The target was a PIN domain nuclease from Capnocytophaga, possibly one domain of a larger protein. Its site was largely helical, with charged side chains lying between patches of hydrophobic surface. The binder was an antibody Fv. All structures and outcomes here were predicted computationally, and none was tested by experiment.

Target sequence: MIVIADSNIFFGSLIAPNGELASILKDKNMQFMAPDYIIEEVKDHLDTIKKKRKKDKTNRQILADLALLLKNITVVPLEDLSNKNIQKAFSIVKDIDEDDYPFIAMHLQYKHKIWSRDEDLIEGLTQKGYGHFFTSTEELKKHLYKKKK

Starting antibody: VH: DVQLQESGPSLVKPSQTLSLTCSVTGDLIIIDYWSWIRKFPGNRLEYMGYVFLKGTTFYNPSLKSRISITRDTSKNQYYLDLNSVTTEDTATYYCANHILKYWGQGTLVTVSA VL: DIVLTQSPATLSVTPGNSVSLSCRASQSIFKNLHWYQQKSHESPRLLIKYASKLLSGIPSRFSGSGSGTDFTLSINSVETEDFGMYFCQQDFSKLPTFGGGTKLEIK

Structure prediction before any mutation:
């Protein structure tokens, strides 16, 4: 099962490295993809990540943590996505949050579901008939339980 | 703040290898794309290539047989090697990050007999 | 390769006047067009990304517009510090390419 992880999965994993999101993201029975866009998203939100962490870390230490998370994740450059899928993704999502188009474009291109915690995005796309783009934390946990059997 | 600084020779003879170092502070080179760009006399800019996560690279096809971009994550440095240079490789060489937001100061390399 | 053609090559302006710089792509590049300023003896400075998104710390007199093949950088009320070279750059294709530049100089 290959899953596209959104930026908030990485934020939550960097804030709480022993939490549920981080545990799932690191699980060797999962295969994750993410657009290279998440690197800039993390860099743009370093102050927020540091503020929400229980234990202090420097920007450099948080970026090192991100590098470790990405070691076993397929990071896709946006230029590898087709122009047709990028344009379609932008048109689908621009009235909700245009900055989320990379995740939609990856779904259109690779057909893997998006693991997201952004309720506004999920609700907005569900109302447009695109709710099937997404998977949930609970669905991933069920998949991991079956894999251990 | 992210800072990049090029270092290396300013004069290289034809047929030799041009070797440059970029030293990065304020960011970790393991986590991003790290690029080389050059500016020719007459203000033409050319993207040369990058090194990225896990050491993967991309090179401008016009340079593919002559270029190597490598990194040393322990020194937080990355490198340009350009083989078999000619006078047409005379340019100012810049290192830069992924979105080309942070650039080094640039270093002029002259290829002359 | 995607060719970016900038015009004019040189633009002479009196401080206080407004200018527009053109960049045209040889094929559609969506909004993947970025604008840079380079003053003498300095590195390029990113002004605008994705055609119209002004970077933090760049004066609001700079703005960008366009999509597809035709793009414009506008400077409202040029100041003396704005003189120098301006480049467009695309990253829609795997290989980024740059325009030939527009020199903005004092009239």
């Amino acid at each position: 099962m290959i899953v596209i992880a959104d930026s908030n999965i990485f934020f939550g994993s960097l804030i709480a490295p022993n939490g549920e999101l981080a545990s799932i993201l690191k699980d060797k029975n999962m295969q994750f993809m993410a657009p290279d866009y998440i690197i800039e998203e993390v860099k743009d939100h370093l102050d927020t990540i540091k503020k929400k962490r229980k234990k202090d870390k420097t920007n450099r230490q948080i970026l090192a943590d991100l590098a470790l998370l990405l070691k076993n994740i397929t990071v896709v450059p946006l230029e590898d996505l087709s122009n047709k899928n990028i344009q379609k993704a932008f048109s689908i999502v621009k009235d909700i949050d245009e900055d989320d188009y990379p995740f939609i474009a990856m779904h259109l291109q690779y057909k893997h579901k998006i693991w997201s915690r952004d309720e506004d995005l999920i609700e907005g796309l569900t109302q447009k008939g695109y709710g099937h783009f997404f998977t949930s934390t609970e669905e991933l946990k069920k998949h991991l339980y079956k894999k251990k059997k | 703040d992210v800072q990049l600084q090029e270092s290396g020779p300013s004069l290289v003879k034809p047929s030799q290898t041009l070797s440059l170092t970029c030293s990065v502070t304020g960011d970790l080179i393991i986590i991003d794309y790290w690029s080389w760009i050059r500016k020719f006399p007459g203000n033409r800019l050319e993207y040369m290539g990058y090194v990225f996560l896990k050491g993967t690279t991309f090179y401008n096809p016009s340079l593919k047989s002559r270029i190597s971009i490598t990194r040393d994550t322990s020194k937080n440095q990355y490198y340009l090697d350009l083989n078999s240079v000619t006078t047409e490789d005379t340019a100012t060489y810049y290192c830069a990050n992924h979105i080309l937001k942070y650039w080094g100061q640039g270093t002029l390399v002259t290829v002359s007999a | 390769d995607i060719v970016l053609t900038q015009s004019p090559a040189t633009l002479s302006v009196t401080p206080g006047n407004s200018v527009s710089l053109s960049c045209r792509a040889s094929q559609s590049i969506f909004k993947n067009l970025h604008w840079y300023q380079q003053k003498s003896h300095e590195s390029p400075r990113l002004l605008i990304k994705y055609a119209s998104k002004l970077l933090s710390g760049i004066p609001s007199r700079f703005s960008g517009s366009g999509s597809g093949t035709d793009f414009t950088l506008s400077i409202n009320s040029v100041e003396t510090e704005d003189f120098g070279m301006y480049f467009c750059q695309q990253d829609f294709s795997k290989l980024p390419t740059f325009g030939g530049g527009t020199k903005l100089e004092i009239k």

Numbering runs sequentially along each chain. Antibody residues carry VH or VL, and unlabelled residues belong to the target. The starting design, which served as the first lead, laid its VH loops over Asp36, Lys43, Val75 and the helix around Leu63, while its VL loops reached Asp80, Asn83, Phe90 and Asp99.

The first design made VH D27Y in CDR-H1 and ranked far lower than the start. The aspartate had formed a salt bridge with Lys43, and the tyrosine variant could not be placed reliably on the target. A neutral ring cannot replace that charge pair, which probably explains the drop.

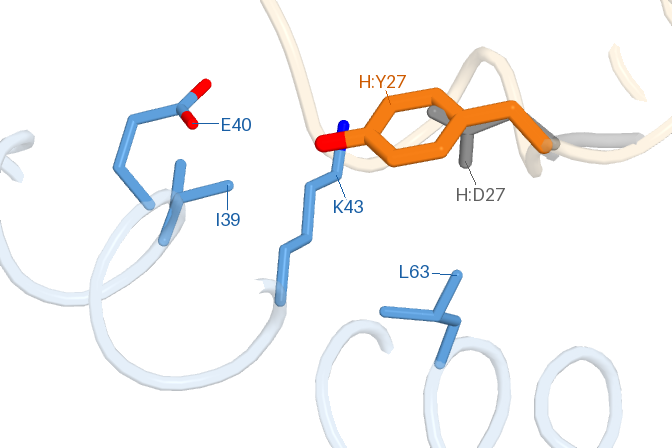
VH D27Y, overlaid on the earlier pose near Glu40 and Lys43, with the old side chain gray, the new one orange and target residues blue. Only one of the repeated predictions is pictured each time, with dashes for its possible hydrogen bonds; some don't hold up in repeat predictions, and the text doesn't count them.

Combining VH I31A and D32W in CDR-H1 with VL F30M in CDR-L1 was expected to hurt greatly. VH Ile31 had rested on Leu66 and Ala67, VH Asp32 had paired with Lys43, and VL Phe30 had covered Ile86, Gln87 and Phe90. No dependable pose remained, and with three contacts altered, no single mutation could be blamed.

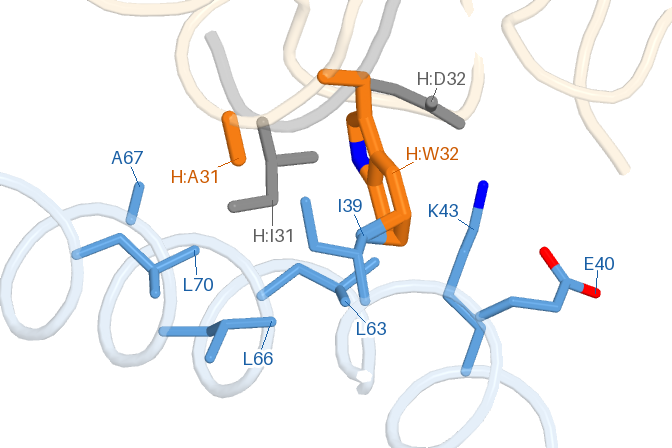
VH D32W and I31A near Glu40, Lys43, Leu66 and Ala67.

With VH Y33E, VH L53Y and VL K53G, the design was far inferior by the score. The original residues had supplied, respectively, a hydrogen bond to Asp36, packing against Leu70 and Val75, and a salt bridge to Asp99. The new binding mode was uncertain. Placing an acid beside Asp36 and removing the partner of Asp99 were both plausible costs.

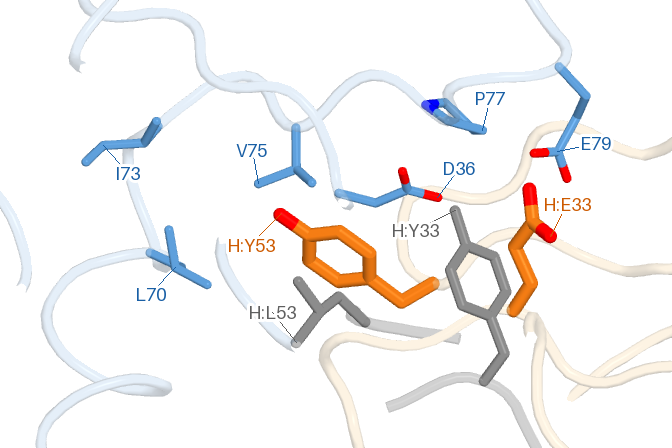
VH Y33E and L53Y near Asp36, Leu70 and Val75.

VH Y33K, in CDR-H1, ranked higher and became the current lead. Where tyrosine had hydrogen-bonded to Asp36, lysine formed salt bridges with both Asp36 and Glu79 and lay against Pro77. VH Tyr50 also gained a hydrogen bond to Glu79. A positive charge between two acids seemed to outweigh some lost packing on Leu70 and Ile86.

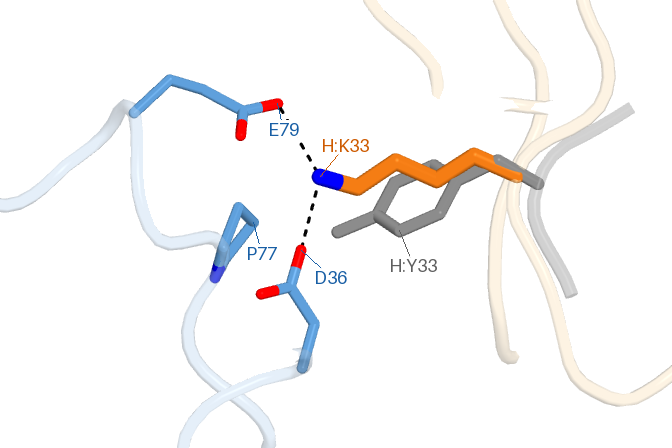
VH Y33K with Asp36, Pro77 and Glu79.

VH D27E, I31L and K54R together were expected to hurt. The glutamate kept the Lys43 bridge, the leucine kept the same hydrophobic neighbours, and the CDR-H2 arginine added hydrogen bonds to the backbone of Leu70, Lys71 and Ile73. VH Leu28 lost touch with Leu63, but otherwise the contacts did not explain the decline.

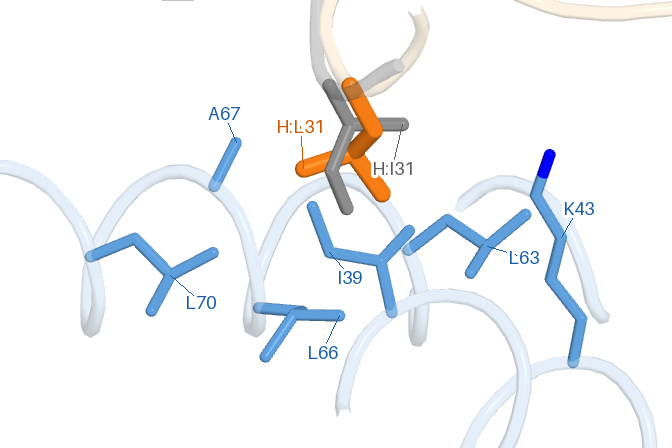
VH I31L near Leu63, Leu66 and Ala67.

A design carrying VH L28F, I31L and D32T, all in CDR-H1, ranked far lower. Phenylalanine preserved the packing on Arg60, Leu63 and Ala64, but the leucine missed Leu66, and the threonine gave up the salt bridge to Lys43. VH Phe52 also left Ile39. Both the missing charge and the thinner packing may have mattered.

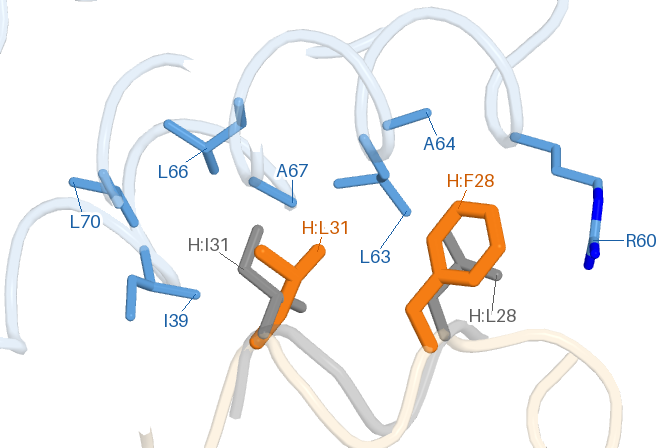
VH I31L and L28F near Arg60, Leu63, Ala64 and Leu66.

By the score, VH I30P, VH I99A and VL F30S made a far inferior design. The two isoleucines, in CDR-H1 and CDR-H3, had only grazed Ala67 and Glu40, whereas VL Phe30 had lain against Phe90. The variant had no trustworthy pose, perhaps because serine removed that aromatic contact or proline distorted CDR-H1.

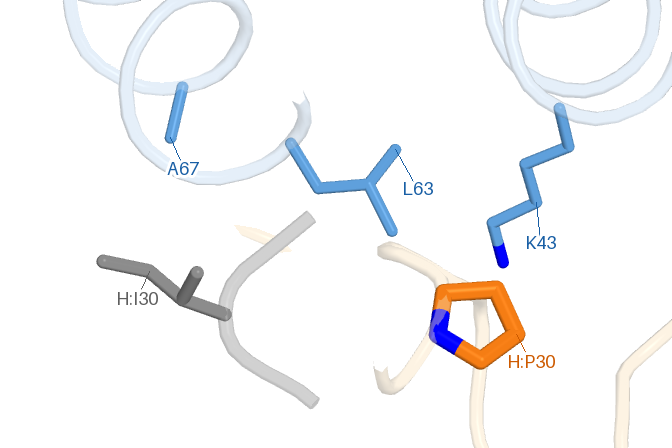
VH I30P, overlaid on the earlier pose near Lys43, Leu63 and Ala67.

VH K33R, VH Y50M and VL K94P were expected to hurt badly as a set. All three original residues had touched Glu79, and VL Lys94 in CDR-L3 had also paired with Asp80. No reliable placement emerged. Arginine kept its position positive, but methionine and proline could not offer these acids the same polar partners.

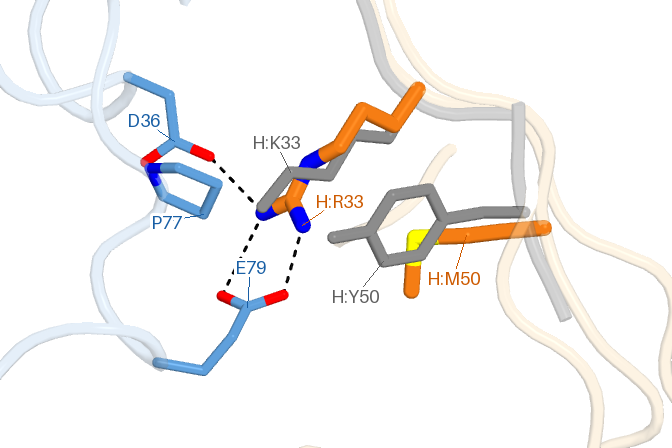
VH K33R and Y50M near Asp36, Pro77 and Glu79.

VL F92R, in CDR-L3, ranked far higher and took over as the current lead. Phenylalanine had simply leaned on Asn83. Arginine hydrogen-bonded to that residue and to the backbone of Leu78 and Leu81, suggesting that this spot suited a long hydrogen-bond donor. VL Phe30 also gained Ile86 and Tyr101. The improvement came despite the loss of the bonds from VL Lys94 to Asp80 and from VH Tyr50 to Glu79.

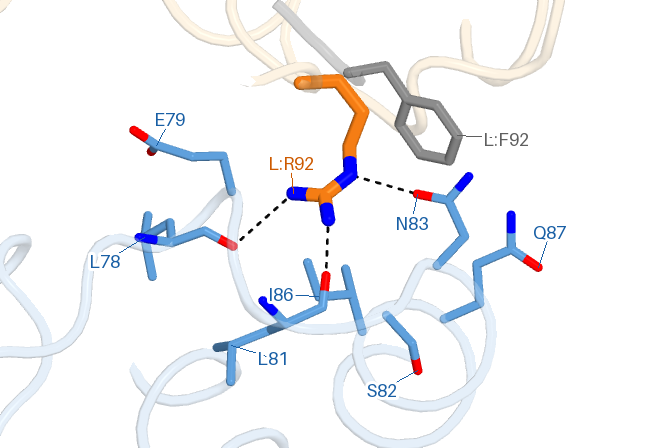
VL F92R with Leu78, Leu81 and Asn83.

The combination of VH K33Y, VH I99P and VL K31R was superior by the score, and all three were carried forward. The restored tyrosine traded two salt bridges for its former hydrogen bond and packing with Asp36. The CDR-H3 proline stayed against Glu40, the CDR-L1 arginine stayed against Phe90, and VH Asp32 added packing on Lys43. These contacts did not clearly explain the gain, but they showed that a lysine at VH 33 was not essential.

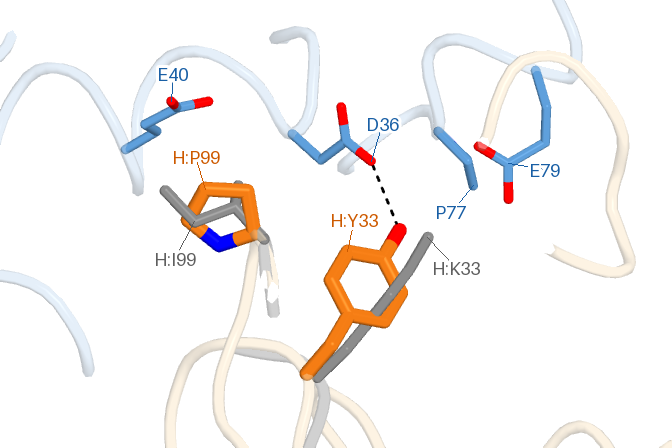
VH K33Y and I99P near Asp36, Glu40 and Glu79.

VH K54T, in CDR-H2, ranked about level with the current lead and was not kept. Lysine had hydrogen-bonded to the backbone of Lys71, while threonine made no lasting contact. That bond apparently contributed little.

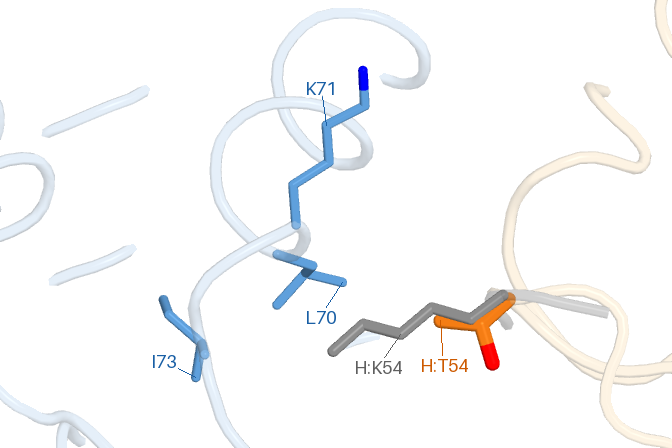
VH K54T near Leu70, Lys71 and Ile73.

VL R92K was expected to hurt. Lysine retained the charge and the hydrogen bond to Asn83 but lost the one to the Leu81 backbone. This suggested that arginine's branched guanidinium group, able to donate in several directions, mattered beyond its charge.

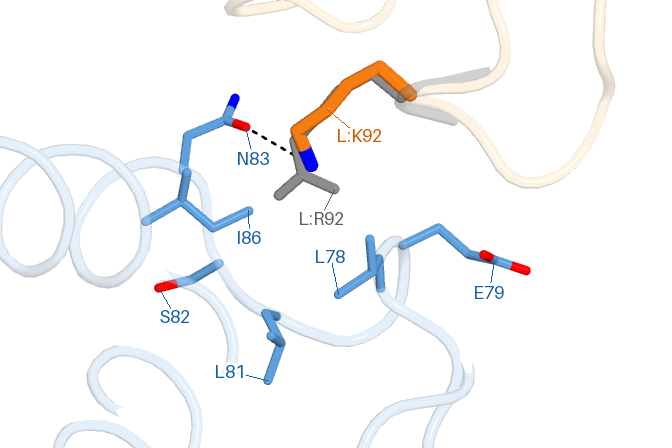
VL R92K with Leu78, Leu81 and Asn83.

With VH W34Y in CDR-H1, the score was essentially unchanged, so the current lead stood. Tryptophan had only brushed Lys43, and tyrosine made no consistent contact, as would fit a position at the edge of the interface.

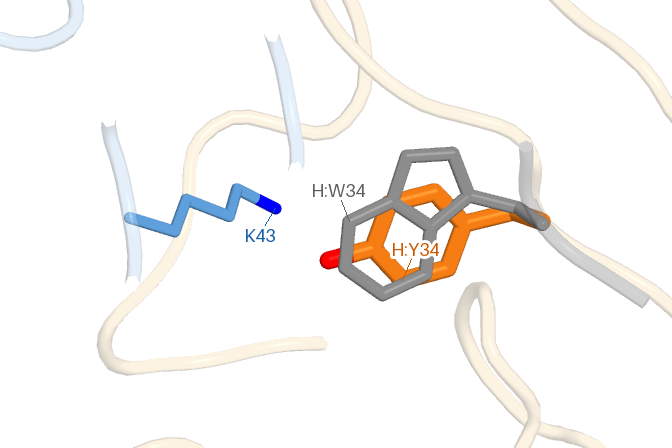
VH W34Y near Lys43.

VH L28P was expected to make little difference and was set aside. Proline kept Arg60 and Leu63 but missed Ala64. Elsewhere, a hydrogen bond to the Ile73 backbone appeared, while packing on Lys43 and Glu40 was lost, and these shifts may have cancelled out.

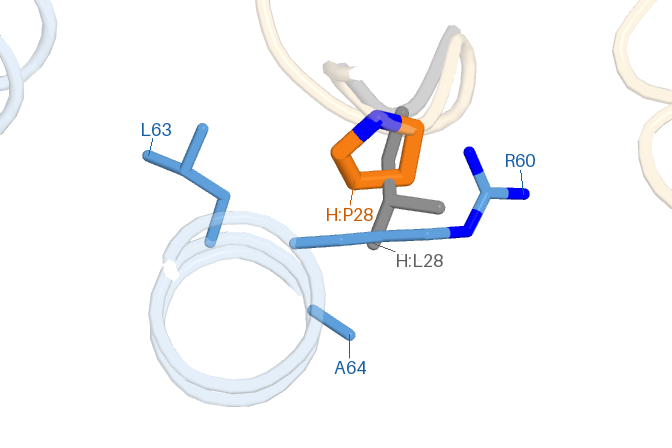
VH L28P near Arg60, Leu63 and Ala64.

VH I30S, VH L53I and VL P96S together ranked higher, giving a new current lead. The CDR-H1 serine drew back from Ala67, the CDR-H2 isoleucine kept Val75 but released Leu70, and VL 96 in CDR-L3 had no stable target contact before or after. Since packing diminished, the contacts did not account for the gain. A change in loop shape was one possibility.

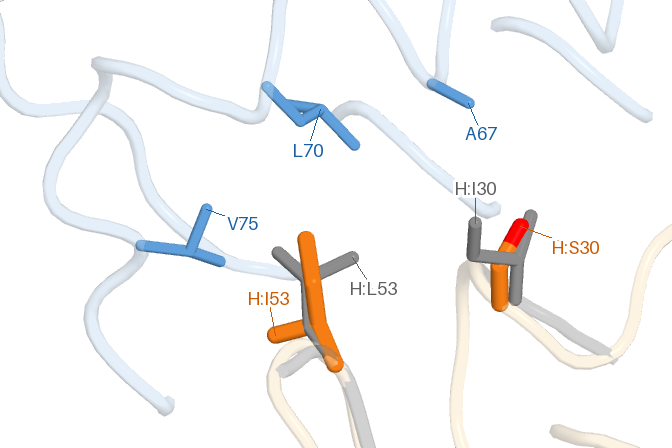
VH L53I and I30S near Ala67, Leu70 and Val75.

A design with VH W34R, VH I53L and VL R31I was about equal by the score and was not adopted. Leucine recovered Leu70, but the new arginine sat close to the like-charged Lys43. The isoleucine surrendered both the Phe90 contact and the Glu98 salt bridge that VL Arg31 had by then formed. Gains and losses may have offset each other.

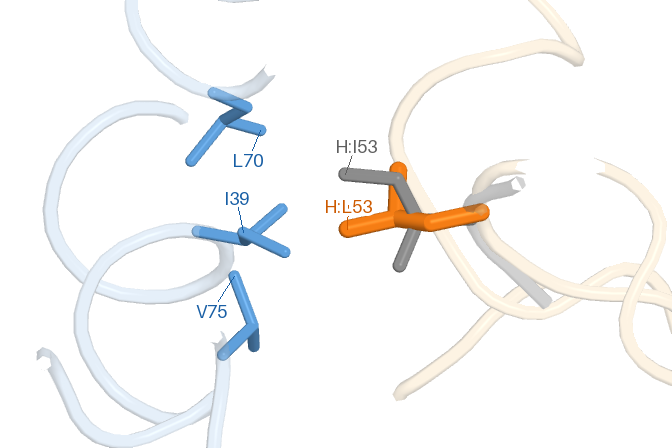
VH I53L with Ile39, Leu70 and Val75.

VH L28I left the ranking much as it was, and leucine stayed. Isoleucine held Leu63 but not Ala64, which, as with proline, suggested that the Ala64 contact was dispensable.

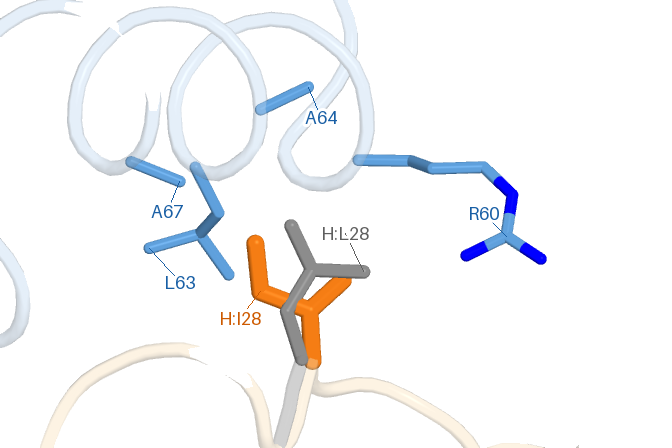
VH L28I near Arg60, Leu63, Ala64 and Ala67.

The best design overall differed from the start by VH I30S, L53I and I99P and by VL K31R, F92R and P96S. It ranked far higher than the start, and its interface was predicted with confidence.

Final antibody: VH: DVQLQESGPSLVKPSQTLSLTCSVTGDLISIDYWSWIRKFPGNRLEYMGYVFIKGTTFYNPSLKSRISITRDTSKNQYYLDLNSVTTEDTATYYCANHPLKYWGQGTLVTVSA VL: DIVLTQSPATLSVTPGNSVSLSCRASQSIFRNLHWYQQKSHESPRLLIKYASKLLSGIPSRFSGSGSGTDFTLSINSVETEDFGMYFCQQDRSKLSTFGGGTKLEIK

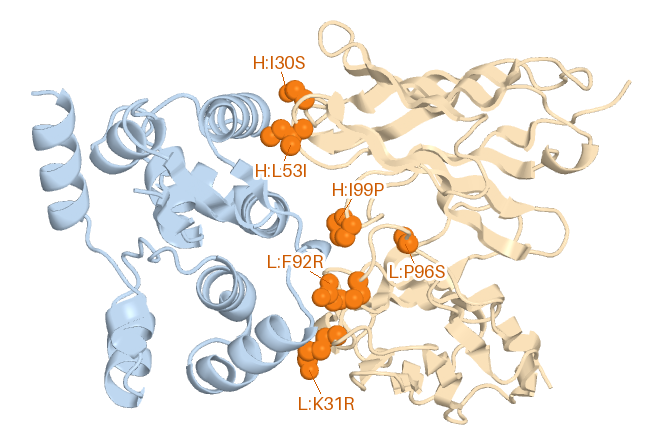
The final complex, with the target pale blue, the antibody pale orange and side chains differing from the start as orange spheres.

For this target, the predictions most clearly favored arginine at VL 92, donating hydrogen bonds to Asn83 and the backbone of Leu78 and Leu81. They also favored acids at VH 27 and 32 facing Lys43, and a donor such as tyrosine or lysine at VH 33 facing Asp36. In the best model, the target's other acids found partners in VL: Arg31 for Glu98, Lys53 for Asp99, CDR-L2 Tyr50 for Glu40, and framework Lys49 for Glu40 and Asp44.

The favored hydrophobic contacts were VH Ile31 on Leu63, Leu66 and Ala67, VH Phe52 on Ile39 and Val75, an aliphatic VH 53 on Val75, and VL Phe30 on Ile86, Phe90 and Tyr101. VH 28, 34 and 54 tolerated some substitution. The predictions argued against tyrosine at VH 27 and against phenylalanine or lysine in place of VL Arg92. Less certainly, because these changes came in groups, they also disfavored removing the charge at VH 32, putting an acid at VH 33, or replacing VH Ile31 or VL Phe30.